# Side-chain replacements in a minibinder for a YceI-like protein

The target is a lipid/polyisoprenoid-binding YceI-like domain-containing protein from Pseudomonadota.

Target sequence: MTKTLFTLGALLCLTPSLATHYQLEPEHTNARFYIDHFQTSTNHGGFYGLTGHVTYDPDHEVGSVTVIIPIKNLKSGSDAFDQHLKNSDLFDAAKYPEMRFTSTQWQWQNHQPTHITGDLTLLGQTHPVTLTVERFNCYHSPIWQTQVCGGDFSAEIDRTQWGMDFFVDKGMSKTVNIAIQAEAVKE

Starting binder sequence: MKTEKEKRKEAARKMLKELDEDFDKEVKKIKERAKESPNGPASGAIAMAILFTLYGPMKDELISIINS

Co-folded model of the target and the binder:
């Protein structure tokens, strides 16, 4: 008696994505960070000119994003520091010119994204960061002559979860607030 | 007999030494952790950017007081 085994694995070879593809538009895509200074004012910096790829299918509530963060595009408020960070004696920016951030989960309500989660690795520590969608819209761009989608996003992280505890014991905030502008052009 | 200005300069020199020592320790930690993973150098640069937004302004403020 020969037992016939049916394999259930043959159905995994599907199918071009039905999601529309977009490229992040660098002049309207940036990530800024803010750290409280003695409960009085806010220190800040940012990474500008971000690039990457987005897939977006609101009808099926599916999305993905990969963001490319060029280290050379840091604006710390100090040109000397920004230039020093780019030099090889700190982190070899010629060999490691960029960081990538890839989403792991999108949350939706009524075909609108509400939160986007991805993993952030700093100092060898990986933790999820959830971006809140503060605003999201698609429009026909008179410049690109096609659809552009994007919005404003925010997050709050505790930097000590990544082991970044500089001056916390002397009253510096552990909280880093993140504000993101992003726009993406339909391919 | 120290003036208020000289007391402020002395306090600023002490804080600057402490700030630089803590900064150097943090930079060393960032560099060491960057060597422990394939993604480490780029994530290390992001960590340095965050660190410097705290350190840079405080250092320049203290130097300004000392040189006043």
């Amino acid at each position: 008696m020969t037992k016939t085994l049916f394999t259930l694995g043959a159905l995994l070879c599907l199918t071009p994505s039905l999601a529309t593809h977009y490229q992040l538009e660098p002049e309207h895509t940036n990530a800024r960070f803010y750290i409280d200074h003695f409960q009085t004012s806010t220190n800040h910096g940012g990474f500008y000119g971000l690039t990457g790829h987005v897939t977006y299918d609101p009808d099926h509530e599916v999305g993905s994003v990969t963001v490319i963060i060029p280290i050379k595009n840091l604006k710390s408020g100090s040109d000397a520091f920004d230039q020093h960070l780019k030099n090889s004696d700190l982190f070899d920016a010629a060999k490691y010119p960029e960081m990538r951030f890839t989403s792991t989960q999108w949350q939706w309500q009524n075909h609108q994204p509400t939160h986007i989660t991805g993993d952030l690795t700093l100092l060898g520590q990986t933790h999820p960061v959830t971006l809140t969608v503060e605003r999201f819209n698609c429009y026909h761009s008179p410049i690109w002559q096609t659809q552009v989608c994007g919005g404003d996003f925010s997050a709050e992280i505790d930097r000590t979860q990544w082991g970044m505890d500089f001056f916390v014991d002397k009253g510096m905030s552990k909280t880093v607030n993140i504000a993101i502008q992003a726009e993406a052009v339909k391919e | 007999m120290k003036t208020e200005k000289e007391k402020r300069k002395e306090a600023a020199r002490k804080m600057l030494k402490e700030l630089d020592e803590d900064f150097d320790k943090e930079v060393k930690k960032i560099k060491e952790r960057a060597k422990e993973s394939p993604n480490g150098p780029a994530s290390g640069a992001i960590a340095m950017a965050i660190l410097f937004t705290l350190y840079g302004p405080m250092k320049d403020e203290l130097i300004s007081i000392i040189n006043s």

All structures here are predictions, and every change in binding is computed from them rather than measured.

## L54->K

What happens when lysine replaces a leucine in the binder's second helix?

Result: Computed binding goes down. L54 rests against the target's I35, F166 and M172, a nonpolar patch that probably accommodates a charge poorly. The variant cannot be placed reliably on the target, so its contacts are unknown. The starting design remains the parent, meaning the best so far and the basis of the next variant.

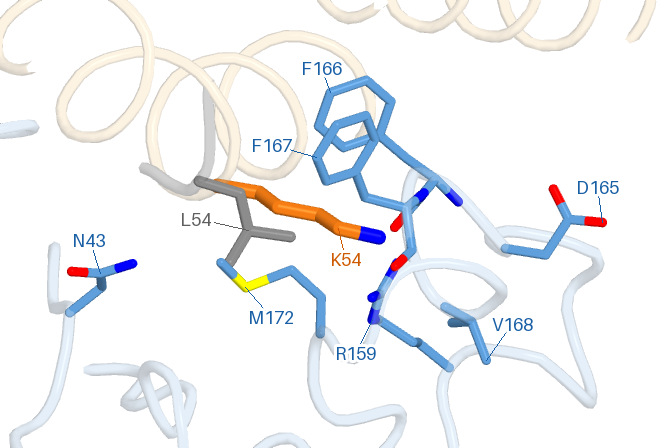
L54->K laid onto the parent's pose, with the old side chain gray, the new one orange, and target residues including F166 and M172 blue. Only one of the repeated predictions is pictured each time, with dashes for its possible hydrogen bonds; a bond that most other predictions lack is treated as absent in the text.

## L51->F

Does an aromatic ring at position 51 of helix 2 make a difference?

Result: Predicted binding is essentially unchanged. Leucine touches the target's F166, and phenylalanine also reaches M164. However, the pose shifts, and binder D22 loses its salt bridge to target K170. Gains and losses may cancel, and L51 stays.

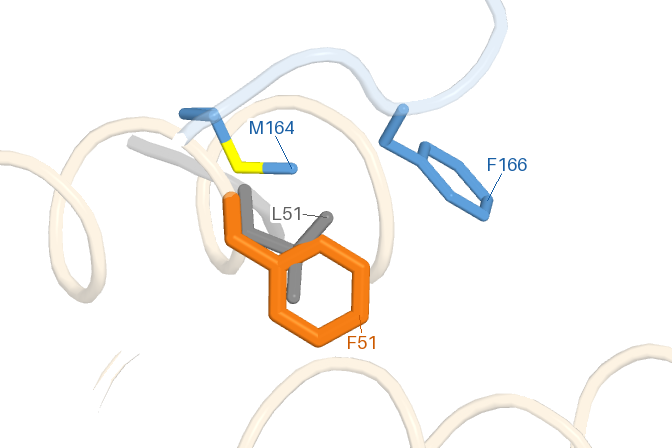
L51->F beside target M164 and F166.

## F52->M

How does a flexible methionine compare with phenylalanine at the next position?

Result: The modelled interaction gets much stronger. Phenylalanine lies against the target's S78 and F81, while methionine keeps only F81. Elsewhere, binder N39 gains a hydrogen bond to the backbone of target E98, and binder L54 meets target N43. The slimmer side chain may let helix 2 settle more comfortably. This variant becomes the parent.

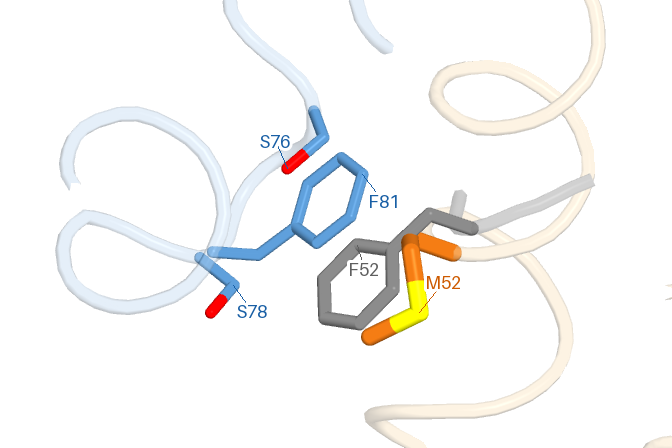
F52->M with target S76, S78 and F81.

## E26->N

What follows when a glutamate in helix 1 becomes a shorter, neutral asparagine?

Result: The variant underperforms in silico. E26 sits near the target's similarly charged D165, and asparagine removes that repulsion while still touching F166. Yet binder D22 now approaches D165 and loses its salt bridge to target K170, which may outweigh the relief. The replacement is dropped.

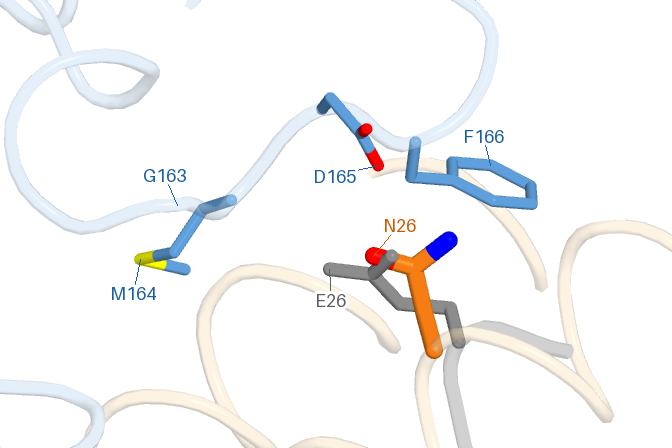
E26->N with target G163, M164, D165 and F166.

## E26->Q + S37->Y + N39->E

What if position 26 takes glutamine, alongside tyrosine in the binder's loop and glutamate early in helix 2?

Result: Computed binding goes up, and all three replacements carry forward. Q26 hydrogen-bonds to target D165 instead of repelling it. Where S37 only grazes target G124, Y37 lies against T121 and G124 and bonds to the G124 backbone. E39 trades a hydrogen bond to the backbone of target E98 for one to that of R100, adding a salt bridge with R100 and contact with M99. Since the replacements arrive together, none can take sole credit.

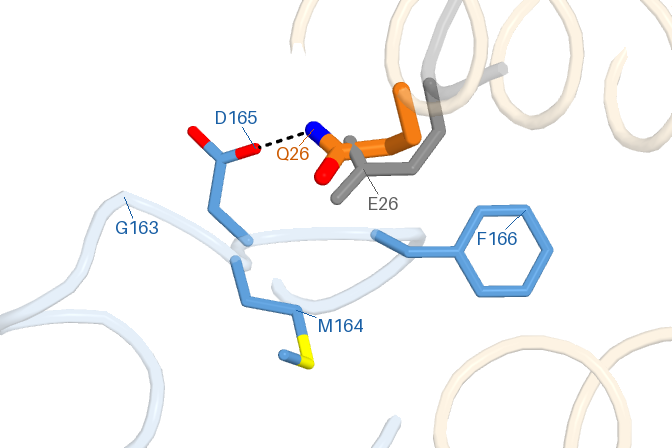
E26->Q with target G163, M164, D165 and F166.

## D22->K

How does the binder respond to a charge reversal in helix 1?

Result: It is predicted to bind worse. Lysine turns a repulsion with target D169 into a salt bridge, but gives up aspartate's hydrogen bond to the backbone of target F167. It also lies against the target's positive K170. These costs may exceed the benefit of the new ion pair, and D22 is retained.

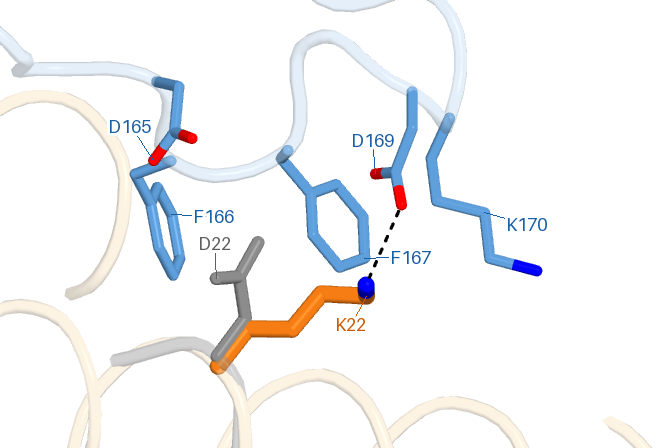
D22->K among target F166, F167, D169 and K170.

## A34->K

What does a long, charged side chain do in place of an alanine late in helix 1?

Result: The modelled interaction gets much weaker. A34 nestles against target F91, whereas lysine merely brushes L90 and D92. The salt bridge between binder E39 and target R100 also disappears. A small nonpolar group seems better suited to the F91 ring, and the parent keeps it.

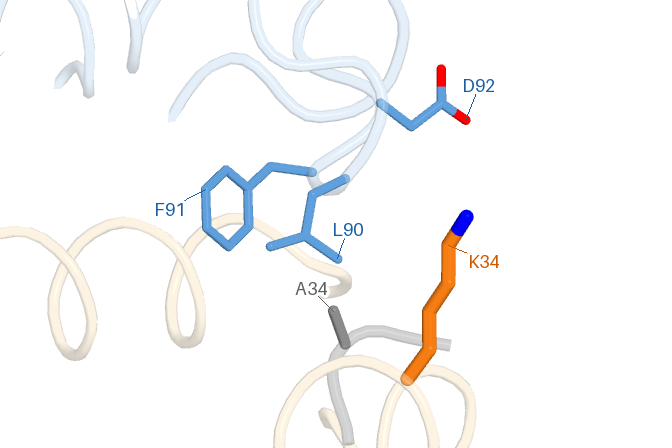
A34->K near target L90, F91 and D92.

## K31->Y + E39->Q + I50->V

How does tyrosine in helix 1 combine with glutamine and valine in helix 2?

Result: The combination is inferior by the score, and none of it is kept. Y31 reaches target F91, where lysine only skims L90. Q39 still bonds to the backbone of target R100 but loses the salt bridge and the M99 contact. V50 keeps target F33 and exchanges M164 for F166. The lost charge or the smaller side chain could be responsible, but the effects cannot be separated.

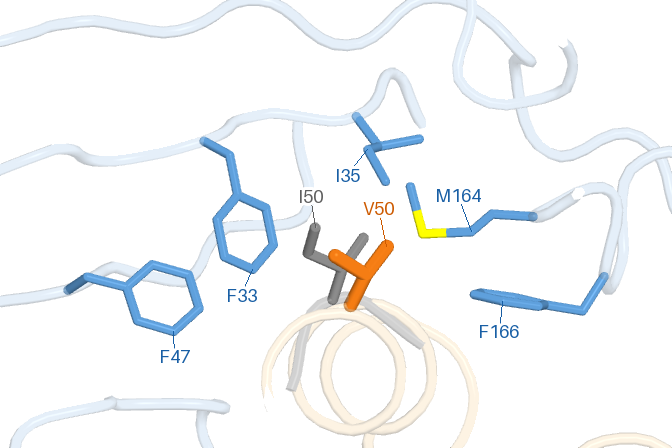
I50->V with target F33, I35, F47, M164 and F166.

## E18->N

Does it matter if a glutamate earlier in helix 1 becomes asparagine?

Result: Computed binding goes down sharply, so E18 stays. Glutamate has only glancing contact with target F167 and K170, and asparagine has no consistent partner. Binder D22 and E39 lose hydrogen bonds to the target, but the local contacts do not explain so large a drop.

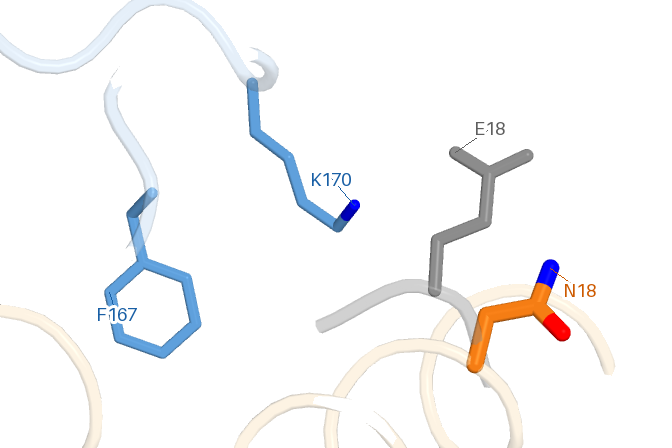
E18->N with target F167 and K170.

## S43->E

What comes of exchanging a small serine in helix 2 for glutamate?

Result: The variant underperforms by a wide margin in silico. Serine bonds to the backbone of target T121. Glutamate presses against T121 and L122 and bonds to the L123 and G124 backbone, while binder Y37 loses its T121 contact and G124 hydrogen bond. The larger side chain apparently competes with tyrosine for this stretch. S43 remains.

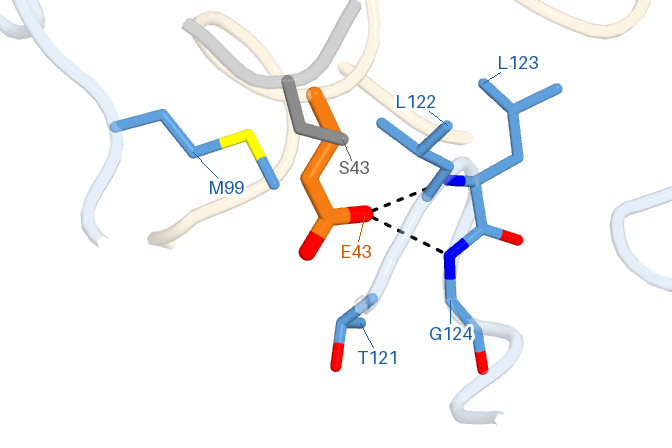
S43->E beside target M99 and T121 through G124.

## Y37->L

How does leucine compare with tyrosine in the binder's loop?

Result: It is far inferior by the score, and Y37 is kept. Leucine touches target L123 and G124 but lacks tyrosine's contact with T121 and hydrogen bond to G124. Binder L19 and D22 also come away from target F166. This suggests that tyrosine's reach and hydrogen bonding matter here.

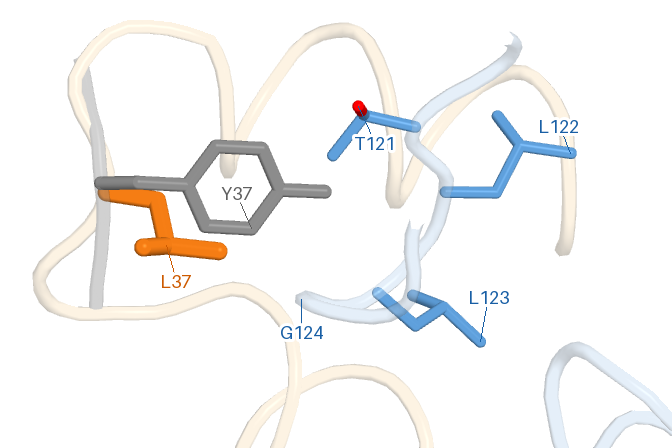
Y37->L beside target T121 through G124.

## M52->Q

What happens when methionine in helix 2 gives way to a polar residue of similar length?

Result: The modelled interaction gets weaker. Both side chains touch target F81, so the difference probably lies in their chemistry: an amide costs more to pull out of water than a thioether. Together with the phenylalanine comparison, this points to a flexible, nonpolar residue. M52 stays.

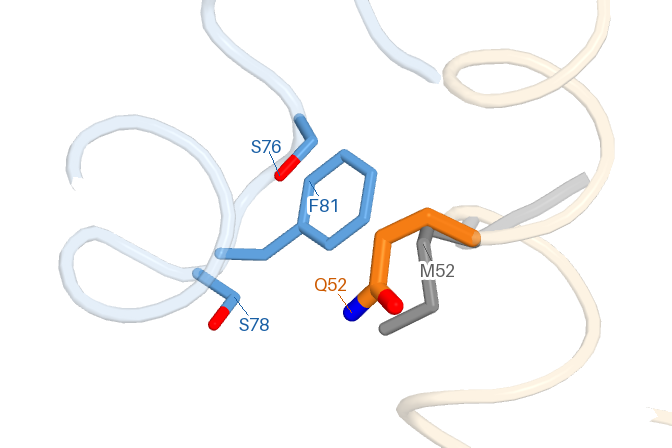
M52->Q with target S76, S78 and F81.

## A45->F

What is the effect of enlarging an alanine in helix 2 to phenylalanine?

Result: This variant is predicted to bind worse and is set aside. The ring keeps alanine's contacts with target I71, L85 and F91 and adds F47, L74 and K86. Meanwhile, binder I46 loses target I69, and binder E39 loses its bonds to target R100. The bulk may push neighboring residues out of position.

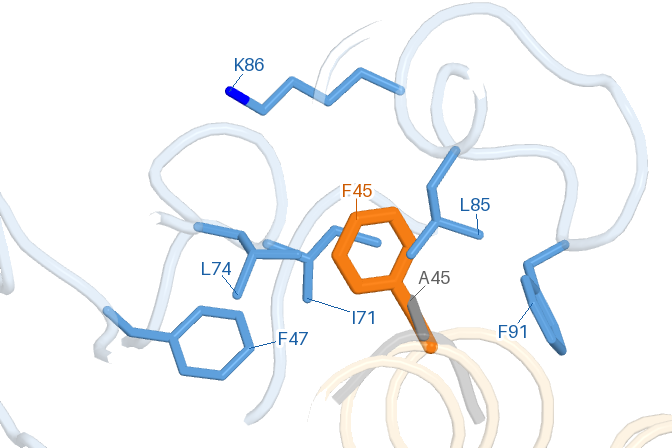
A45->F among target F47, I71, L74, L85, K86 and F91.

## F23->W

How does a larger aromatic side chain fare at position 23 of helix 1?

Result: The variant outperforms the parent in silico and takes its place. Both rings lie against target F166, but binder Q26 exchanges its earlier hydrogen bond to D165 for bonds to the backbone of target G163, D165 and F166. Tryptophan may seat helix 1 better against this loop. Similar bonds appear with D22->K, however, so they do not guarantee a gain.

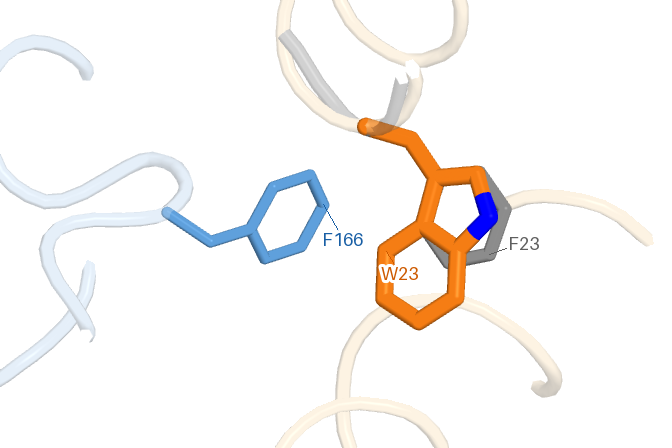
F23->W next to target F166.

## L54->V

What if position 54 of helix 2 stays nonpolar but becomes shorter?

Result: Computed binding goes down steeply, and L54 is retained. Valine touches the same target residues as leucine, I35, F166 and M172, but may fill the space less well, and it generally favors helices less. Binder L19 also loses target F166, and binder D22 its hydrogen bond to target F167.

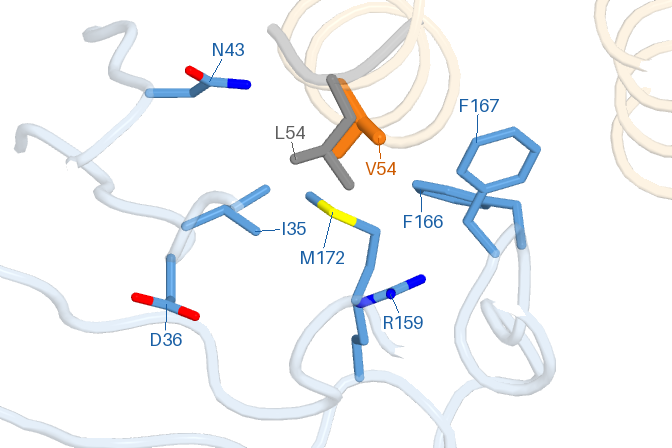
L54->V with target residues including I35, N43, F166 and M172.

## L19->Y

What changes when tyrosine stands in for a leucine in helix 1?

Result: The binder is predicted to bind much worse, so L19 stays. Leucine spans target F166 and F167, while tyrosine holds only F166. Binder D22 and Q26 lose hydrogen bonds to the same loop's backbone, suggesting that the larger ring disturbs the fit.

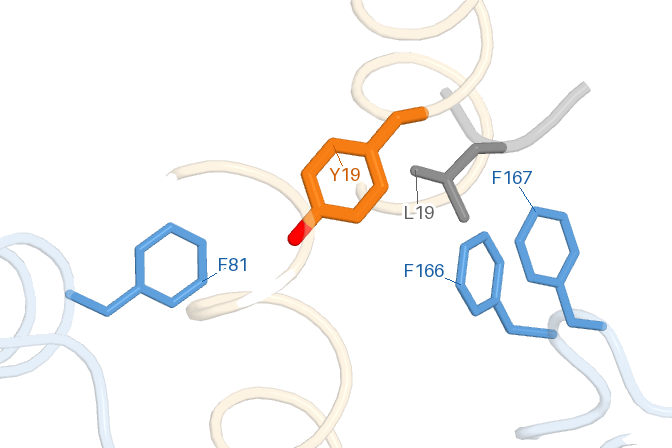
L19->Y with target F81, F166 and F167.

## The best design overall

The best design carries F23->W + E26->Q + S37->Y + N39->E + F52->M. It is predicted to bind far better than the start, with a confidently modelled interface.

Final binder sequence: MKTEKEKRKEAARKMLKELDEDWDKQVKKIKERAKEYPEGPASGAIAMAILMTLYGPMKDELISIINS

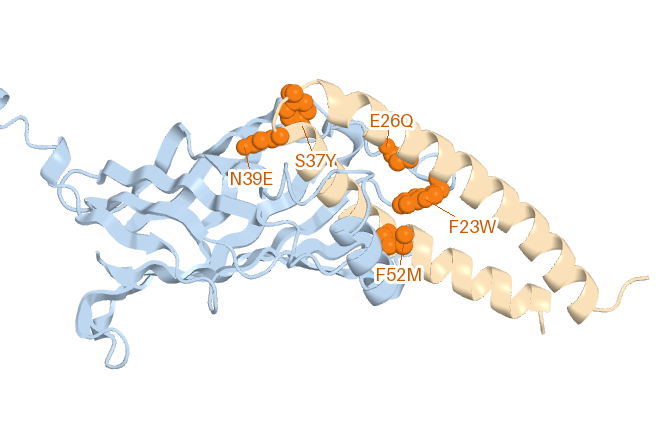
The final complex, with the target pale blue, the binder pale orange and side chains that differ from the start as orange spheres.

## What this target wants from a binder

The predictions favor a nonpolar face on helix 2, with side chains sized to fit. Binder I46, A49 and I50 gather around target F47. Position 45 does best with small alanine, 52 with flexible methionine against target F81, and 54 with leucine against target I35, F166 and M172.

On helix 1, they favor L19 and W23 against target F166, with D22 and Q26 hydrogen-bonding to that loop's backbone, and compact A34 against target F91. E18 is preferred over asparagine for unclear reasons. Binder Y37 and a small S43 suit the target's T121 to G124 stretch, with E39 facing target R100.

The models argue against lysine at nonpolar contacts, a polar residue at 52, a shorter one at 54, and extra bulk at 19, 43 or 45. A new contact or salt bridge can leave predicted binding weaker when it comes at the expense of existing ones.